The target was a DUF4240 domain-containing protein, or one domain of it, with the sequence MTTPHSDYDSTRHPDLLVWLTERQVAFERWAREAGGVDRFDFSDASLDALEDLVKESFAEPEEITAQRRSPFVQGAVWYIGETLRRRREGWAWKFEPDVTFGLLPAFYPAIPDPAYLDTPCVGAPDAKPGEHWYPLNTLRRLLATEDEFDNPIDERLVGMIEGWYDEDEEDDE

The starting design was a 64-residue minibinder with the sequence SKLSEEQKEELEEILDQIAEAQDKGEPSRELVKKALELVDTFDDDEKEDAYRKFPVLYAALRNQ

Folding the sequences together gives this model.
Amino acid sequence: MTTPHSDYDSTRHPDLLVWLTERQVAFERWAREAGGVDRFDFSDASLDALEDLVKESFAEPEEITAQRRSPFVQGAVWYIGETLRRRREGWAWKFEPDVTFGLLPAFYPAIPDPAYLDTPCVGAPDAKPGEHWYPLNTLRRLLATEDEFDNPIDERLVGMIEGWYDEDEEDDE
Amino acid sequence: SKLSEEQKEELEEILDQIAEAQDKGEPSRELVKKALELVDTFDDDEKEDAYRKFPVLYAALRNQ
């Protein structure tokens, strides 16, 4: 297993920085095509709008994965992660491919091993493995009907981002 | 110090090429790498001027 922290800074990885620049250049057109540039201002209302559009466009989490390279999904991934970064103090975009997942398709062209979850993520400066947020998984969860324990999922995008459904850190005193 | 007119024109041209490639559905990664390599040649004051003049670089460069 590779130790990604020894010789590089995950916030400065070249593929991540290229991707972030691509998303910034693409944002105005993405937002216009998604319903209007003024509508996507990183507000709660914009998250509701994005949720509705995703649910209108896709029926199952696997469709999100299959369309992961499309401009729409790429932009949605960026929008969710950027909203998190803006709302969570100290959080940053990171290049942290997650080896704990199975055969998810490569998001970055330079990662050939399908055993990685290779999508962009955000996290706190001191985030540990398993503490990073991968917005592609947020999109997939919007379309999922049950979690891994067969519990129904009835969660709103805005609520996921605001932590309404997280385990309380206060319980860990 | 501010960006020279030559630095500004070169960066602006690359950013226009990136947007054009995206509008055509063509790859833009090598063009983006070129823009970031150019900005890496700038000193701190020039980088701040570039961020102000070209906000599309803001999120990527702020990560640094």

The site centred on the target helix spanning Asp15 to Arg29, bordered by Thr11, Arg12, Trp78, Glu82, Arg85 and Trp93. The binder met it with its first, second and fourth helices and adjoining loops. All structures and binding effects described here were computed, not measured. Substitutions refer to the binder, and each trial was compared with the parent sequence, the best design up to that point.

Trial 1 changed alanine 19 to glutamate, valine 32 to threonine and alanine 59 to phenylalanine. Predicted binding was greatly improved. Ala59 had touched only the target's Gln24, whereas the phenylalanine also reached Leu20, Glu82, Arg85 and Trp93. Thr32 kept the valine's contacts with the target's Val18 and Thr21 and added Glu22, while Glu19 lay more closely against Val25. The broader contact plausibly helped, though no substitution could be credited alone. This variant became the parent sequence.

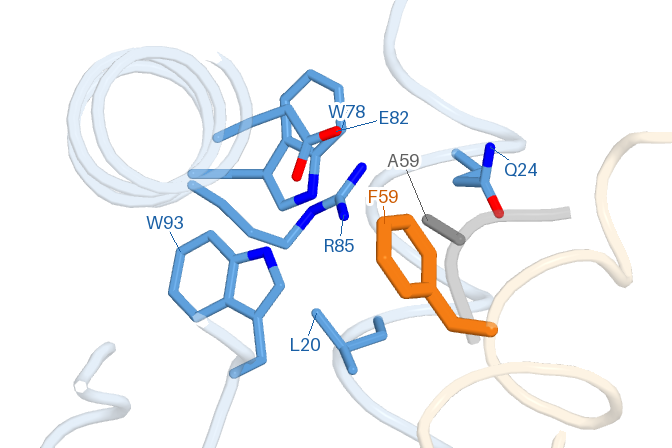
Alanine 59 to phenylalanine beside Leu20, Gln24 and Trp93, with the old side chain gray, the new one orange and target residues blue. In every panel, a dashed line is a polar contact in that particular model; the description keeps to bonds found in a majority of the models.

Trial 2 changed glutamate 19 to glutamine, glutamine 22 to aspartate and tyrosine 58 to leucine. So altered, the binder was expected to bind far worse, and it could not be placed reliably. Its Gln22 had hydrogen-bonded to the target backbone at Glu22 and Ala26. Aspartate is shorter and cannot donate such bonds, which may have mattered.

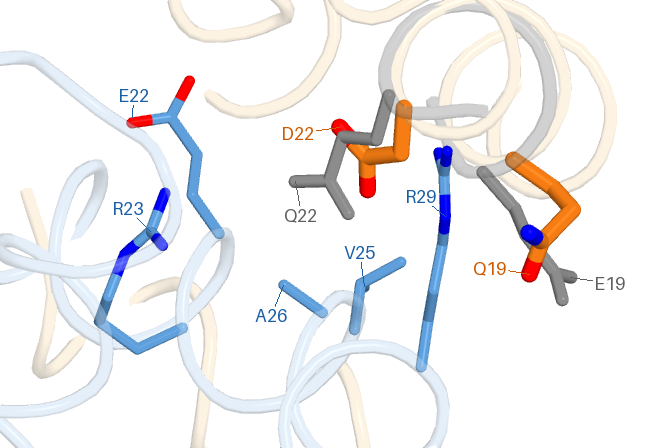
Glutamine 22 to aspartate and glutamate 19 to glutamine, overlaid on the parent pose near target Glu22, Val25 and Ala26.

Trial 3 changed glutamate 19 to aspartate, serine 28 to arginine and lysine 33 to asparagine. The mutant's computed binding was greatly diminished, and its position uncertain. Ser28, in a binder loop, had hydrogen-bonded to the target's Glu22. Arginine offered a complementary charge but may have been too long for that spot.

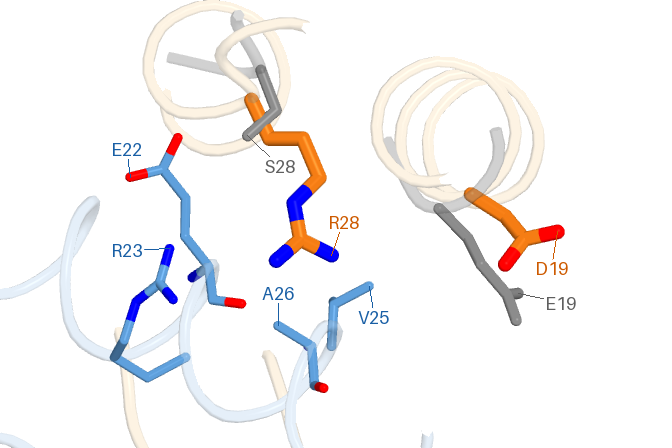
Serine 28 to arginine and glutamate 19 to aspartate, overlaid on the parent pose near target Glu22 and Val25.

In trial 4, isoleucine 18 to glutamate accompanied aspartate 23 to glutamate and leucine 36 to phenylalanine. Modelled binding appeared much weaker, with no dependable arrangement. Ile18 had rested on the target's Val25 and Leu36 on its Leu17 and Val18, so charge or added bulk may have spoiled these nonpolar contacts.

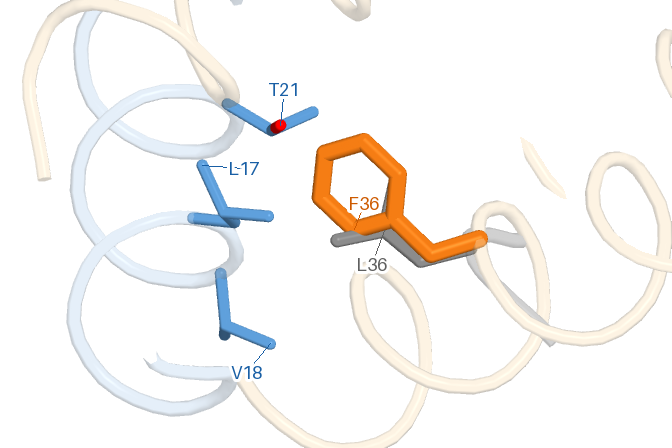
Leucine 36 to phenylalanine, overlaid on the parent pose near target Leu17, Val18 and Thr21.

Trial 5 changed glutamine 22 to histidine, aspartate 23 to tyrosine and lysine 33 to leucine. The model expected greatly diminished binding and left the geometry in doubt. Tyrosine could not replace the salt bridge from Asp23 to the target's Arg29, and histidine may not have reproduced the glutamine's hydrogen bonds.

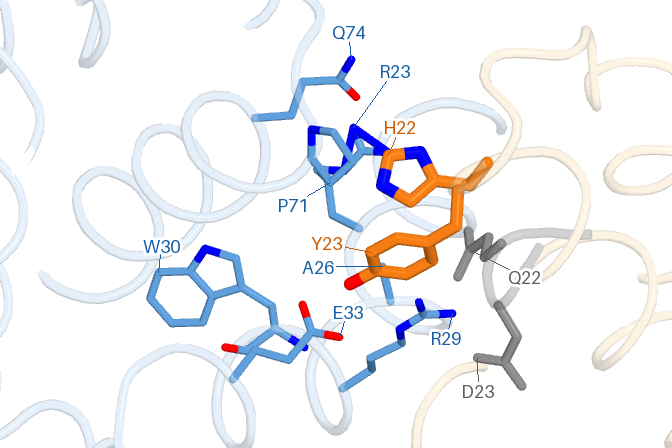
Glutamine 22 to histidine and aspartate 23 to tyrosine, with target Arg23, Ala26 and Arg29.

In trial 6, the binder bearing serine 28 to tyrosine, arginine 29 to lysine and valine 56 to phenylalanine fell far below the parent sequence in predicted binding. No trustworthy complex emerged. The binder's Arg29 had paired with the target's Asp15 and lain against Val18, and lysine kept its charge with less reach. The new rings may also have crowded the target's Glu22, Gln24 and Val25.

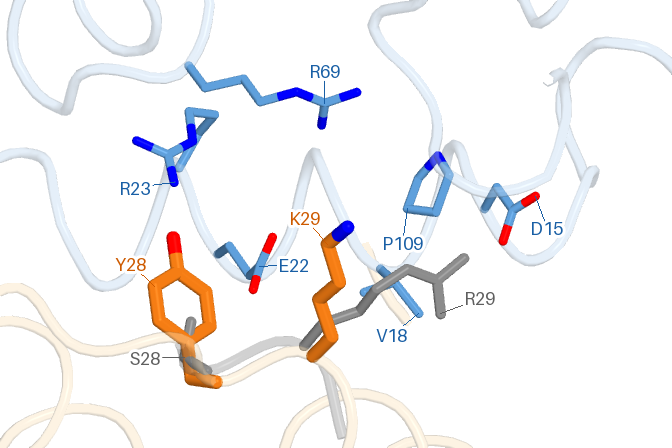
Arginine 29 to lysine and serine 28 to tyrosine, overlaid on the parent pose near target Asp15, Val18 and Glu22.

Trial 7 changed serine 28 to methionine, phenylalanine 59 to methionine and alanine 60 to leucine. Predicted binding was severely impaired, and the placement unreliable. The hydroxyl that had bonded to the target's Glu22 was gone, and leucine may have needed more room than Ala60, which had grazed the target's Leu17 and Thr21.

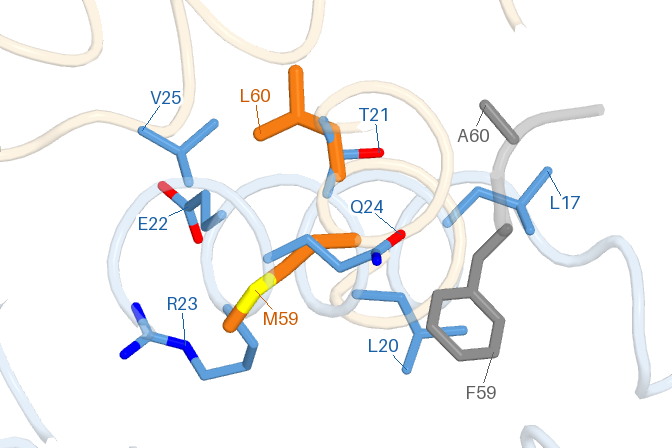
Phenylalanine 59 to methionine and alanine 60 to leucine, overlaid on the parent pose near target Leu17, Leu20, Thr21 and Gln24.

Trial 8 changed serine 28 to proline, valine 56 to proline and phenylalanine 59 to leucine. This binder was predicted to bind far worse, without a well-defined position. Val56 had sat against the target's Gln24 and Val25, and a proline directly after the binder's Pro55 may have distorted the fourth helix. The Ser28 hydroxyl was again absent.

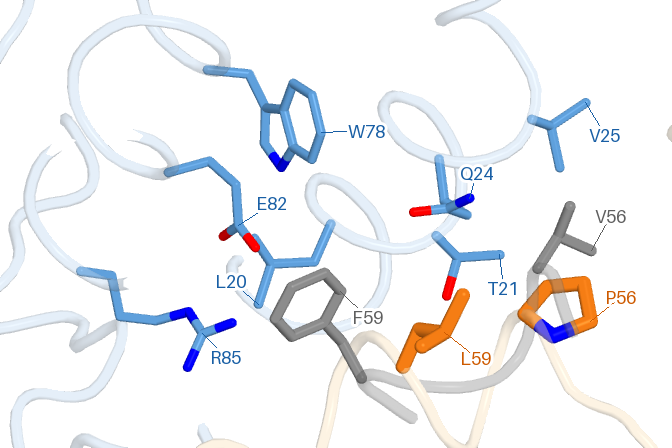
Phenylalanine 59 to leucine and valine 56 to proline, with target Leu20, Gln24 and Val25.

Trial 9 changed lysine 33 to alanine, proline 55 to valine and alanine 60 to glutamate. Computed binding was sharply diminished, and the pose unresolved. The original residues had only brushed the target, so their contacts did not explain the loss, although a charge beside the target's Leu17 may have been unfavorable.

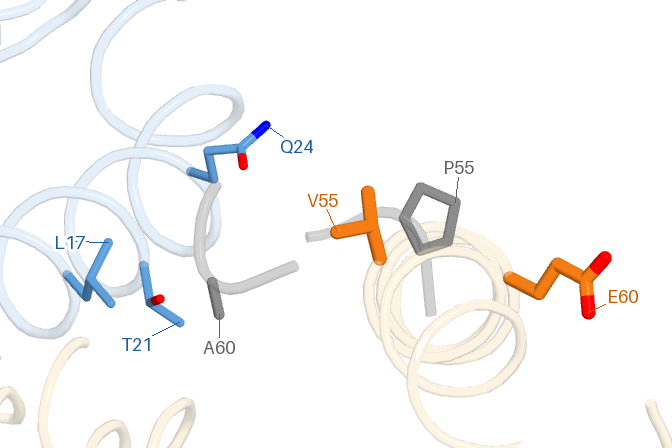
Proline 55 to valine and alanine 60 to glutamate, overlaid on the parent pose near target Leu17, Thr21 and Gln24.

In the presence of lysine 24 to tyrosine, leucine 36 to isoleucine and asparagine 63 to tyrosine, in trial 10, modelled binding appeared greatly diminished. The docking was uncertain. Asn63 had hydrogen-bonded to the target backbone at Thr11 and Trp93, a role that a bulky phenol was unlikely to fill. Lys24 had made no lasting contact.

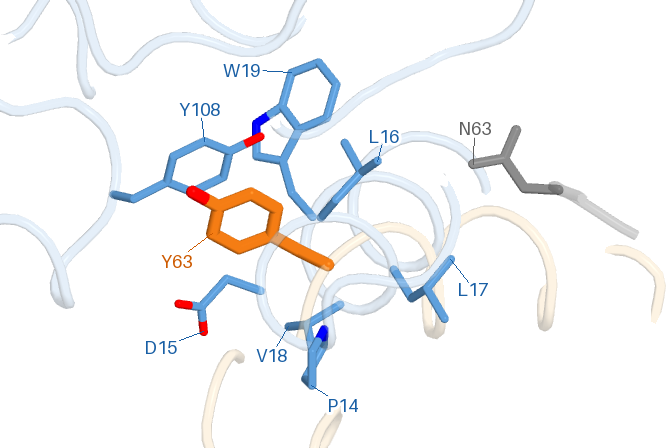
Asparagine 63 to tyrosine, overlaid on the parent pose near target Pro14, Leu16 and Leu17.

Given threonine 32 to isoleucine, lysine 33 to arginine and leucine 36 to alanine, in trial 11, the model expected much poorer binding and found no convincing placement. Alanine probably left the target's Leu17 and Val18 less covered, while isoleucine replaced a small polar residue beside its Thr21 and Glu22.

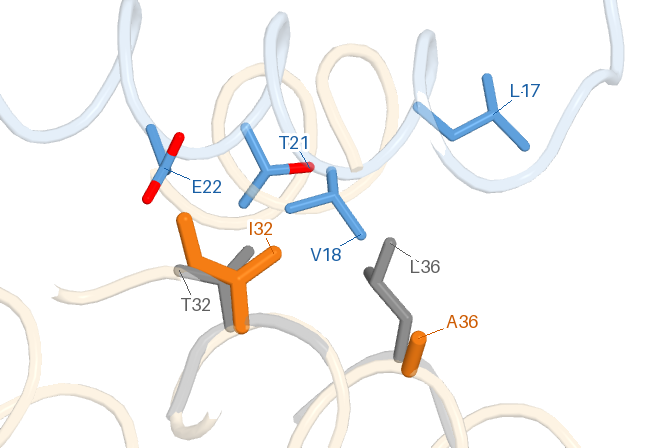
Threonine 32 to isoleucine and leucine 36 to alanine, overlaid on the parent pose near target Leu17, Val18, Thr21 and Glu22.

In trial 12, the binder bearing glutamine 22 to isoleucine, leucine 36 to tyrosine and tyrosine 58 to arginine was predicted to underperform the parent sequence badly. Its orientation was doubtful. Isoleucine lacked the amide that had bonded to the target backbone, and tyrosine may have fitted poorly against the target's Leu17 and Val18.

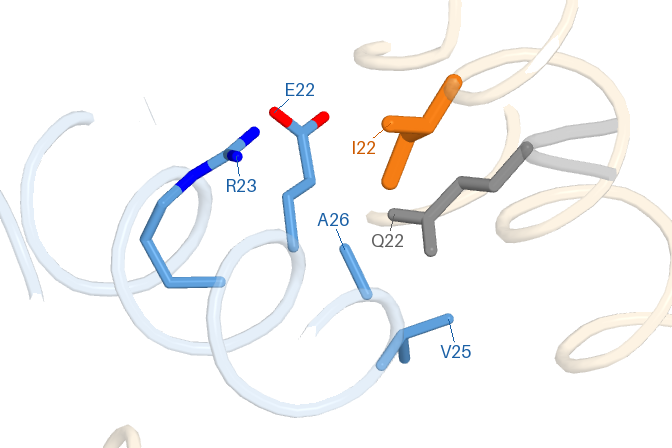
Glutamine 22 to isoleucine, with target Glu22, Val25 and Ala26.

Trial 13 changed glutamine 22 to leucine, arginine 29 to tryptophan and alanine 60 to asparagine. Predicted binding was impaired. Leu22 touched the target's Glu22 and Val25 but lost the glutamine's hydrogen bonds. Trp29 spread over the target's Asp15, Val18, Trp19, Tyr108 and Ala110 but gave up the salt bridge, while Asn60 bonded to Thr21. The added contacts apparently did not repay the polar ones lost.

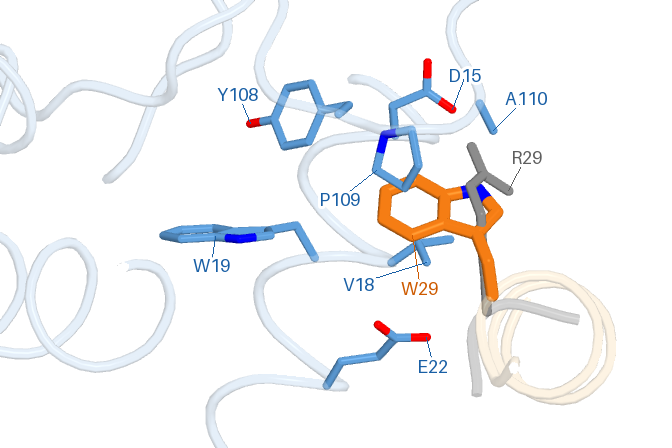
Arginine 29 to tryptophan, with target Asp15, Val18, Trp19 and Tyr108.

Trial 14 changed glutamate 19 to alanine, phenylalanine 59 to asparagine and arginine 62 to threonine. This binder was expected to bind better. Asn59 gave up the ring's contacts with the target's Arg85 and Trp93 but stayed against Leu20 and Gln24, hydrogen-bonding to Glu82 and, through its own backbone, to Gln24. An amide may have suited this partly polar surface, though its effect was not isolated. Ala19 only grazed the target's Val25, and neither residue at position 62 held a stable contact. The variant became the parent sequence.

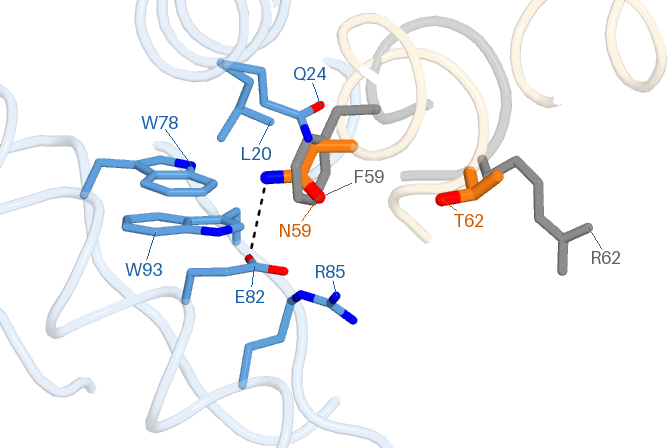
Phenylalanine 59 to asparagine and arginine 62 to threonine, with target Leu20, Gln24, Trp78 and Glu82.

Trial 15 changed alanine 19 to methionine, lysine 24 to glutamine and serine 28 to lysine. The mutant's computed binding was greatly diminished, and it could not be positioned with confidence. Like arginine earlier, lysine opposed the charge of the target's Glu22 but may have been a poor geometric substitute for serine.

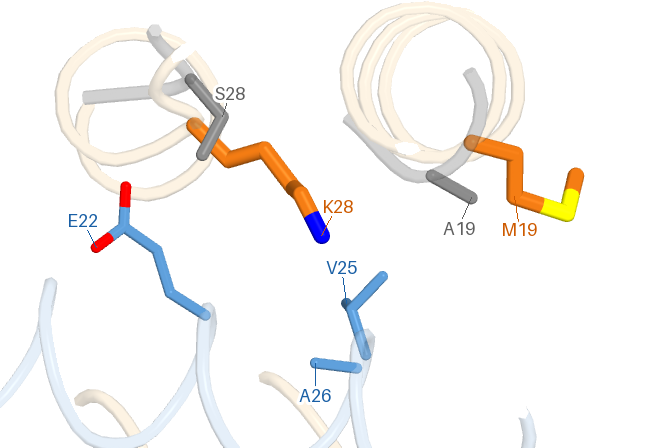
Serine 28 to lysine and alanine 19 to methionine, overlaid on the parent pose near target Glu22, Val25 and Ala26.

Trial 16 changed only tyrosine 58 to glutamate, and modelled binding appeared enhanced. Both residues bonded through their backbone to the target's Gln24, so the direct contact did not explain the gain. The benefit may have been indirect: Asn59 gained a hydrogen bond to the target's Trp78 and Asp23 lay closer against its Arg29, although Gln22 lost a backbone bond to that arginine. The substitution was carried forward.

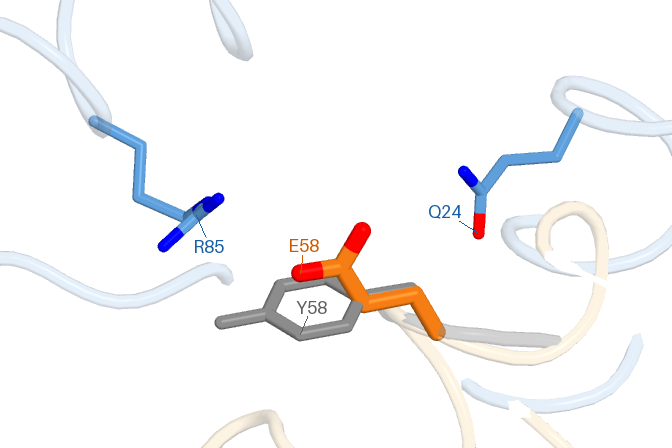
Tyrosine 58 to glutamate, with target Gln24 and Arg85.

Given lysine 24 to asparagine, serine 28 to proline and asparagine 59 to leucine, in trial 17, the model expected far weaker binding. Pro28 still touched the target's Glu22, and Leu59 reached its Trp78, Arg85 and Trp93, but the hydrogen bonds to Glu22 and Trp78 disappeared. So did those from Gln22 to the target's Ala26 and from Glu58 to its Gln24. Although Thr32 gained one to Glu22, the weakened polar network probably outweighed the extra packing.

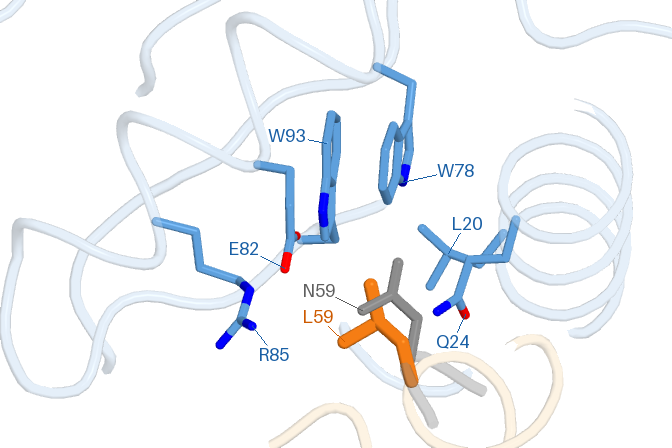
Asparagine 59 to leucine, with target Leu20, Gln24, Trp78 and Trp93.

The best design was that of trial 16, which had a confidently modelled interface and was predicted to bind far better than the start. It retained valine 32 to threonine, tyrosine 58 to glutamate, alanine 59 to asparagine and arginine 62 to threonine, giving the sequence SKLSEEQKEELEEILDQIAEAQDKGEPSRELTKKALELVDTFDDDEKEDAYRKFPVLENALTNQ

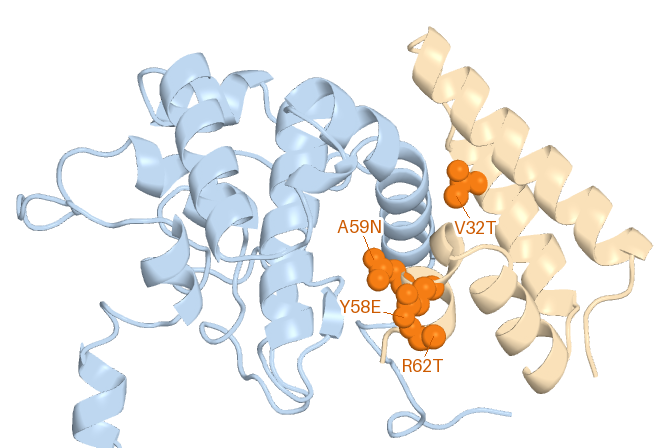
The final complex, with the target pale blue, the binder pale orange and side chains differing from the start as orange spheres.

Overall, the predictions favored modest nonpolar side chains along the target helix: the binder's Ile18 and Val56 against Val25, and Leu36 against Leu17 and Val18, with Thr32 beside Thr21. Around these they favored precisely placed polar groups. Binder Gln22 and Asn63 bonded to the target backbone, Ser28 to Glu22 and Asn59 to Trp78, while binder Asp23 and Arg29 paired with the target's Arg29 and Asp15. Glutamate was preferred to tyrosine at position 58, the only substitution tested alone. Other preferences were less certain because the changes came in groups, but the predictions argued against replacing Gln22, Ser28 or Leu36, enlarging Ala60, or trading hydrogen bonds and salt bridges for hydrophobic bulk.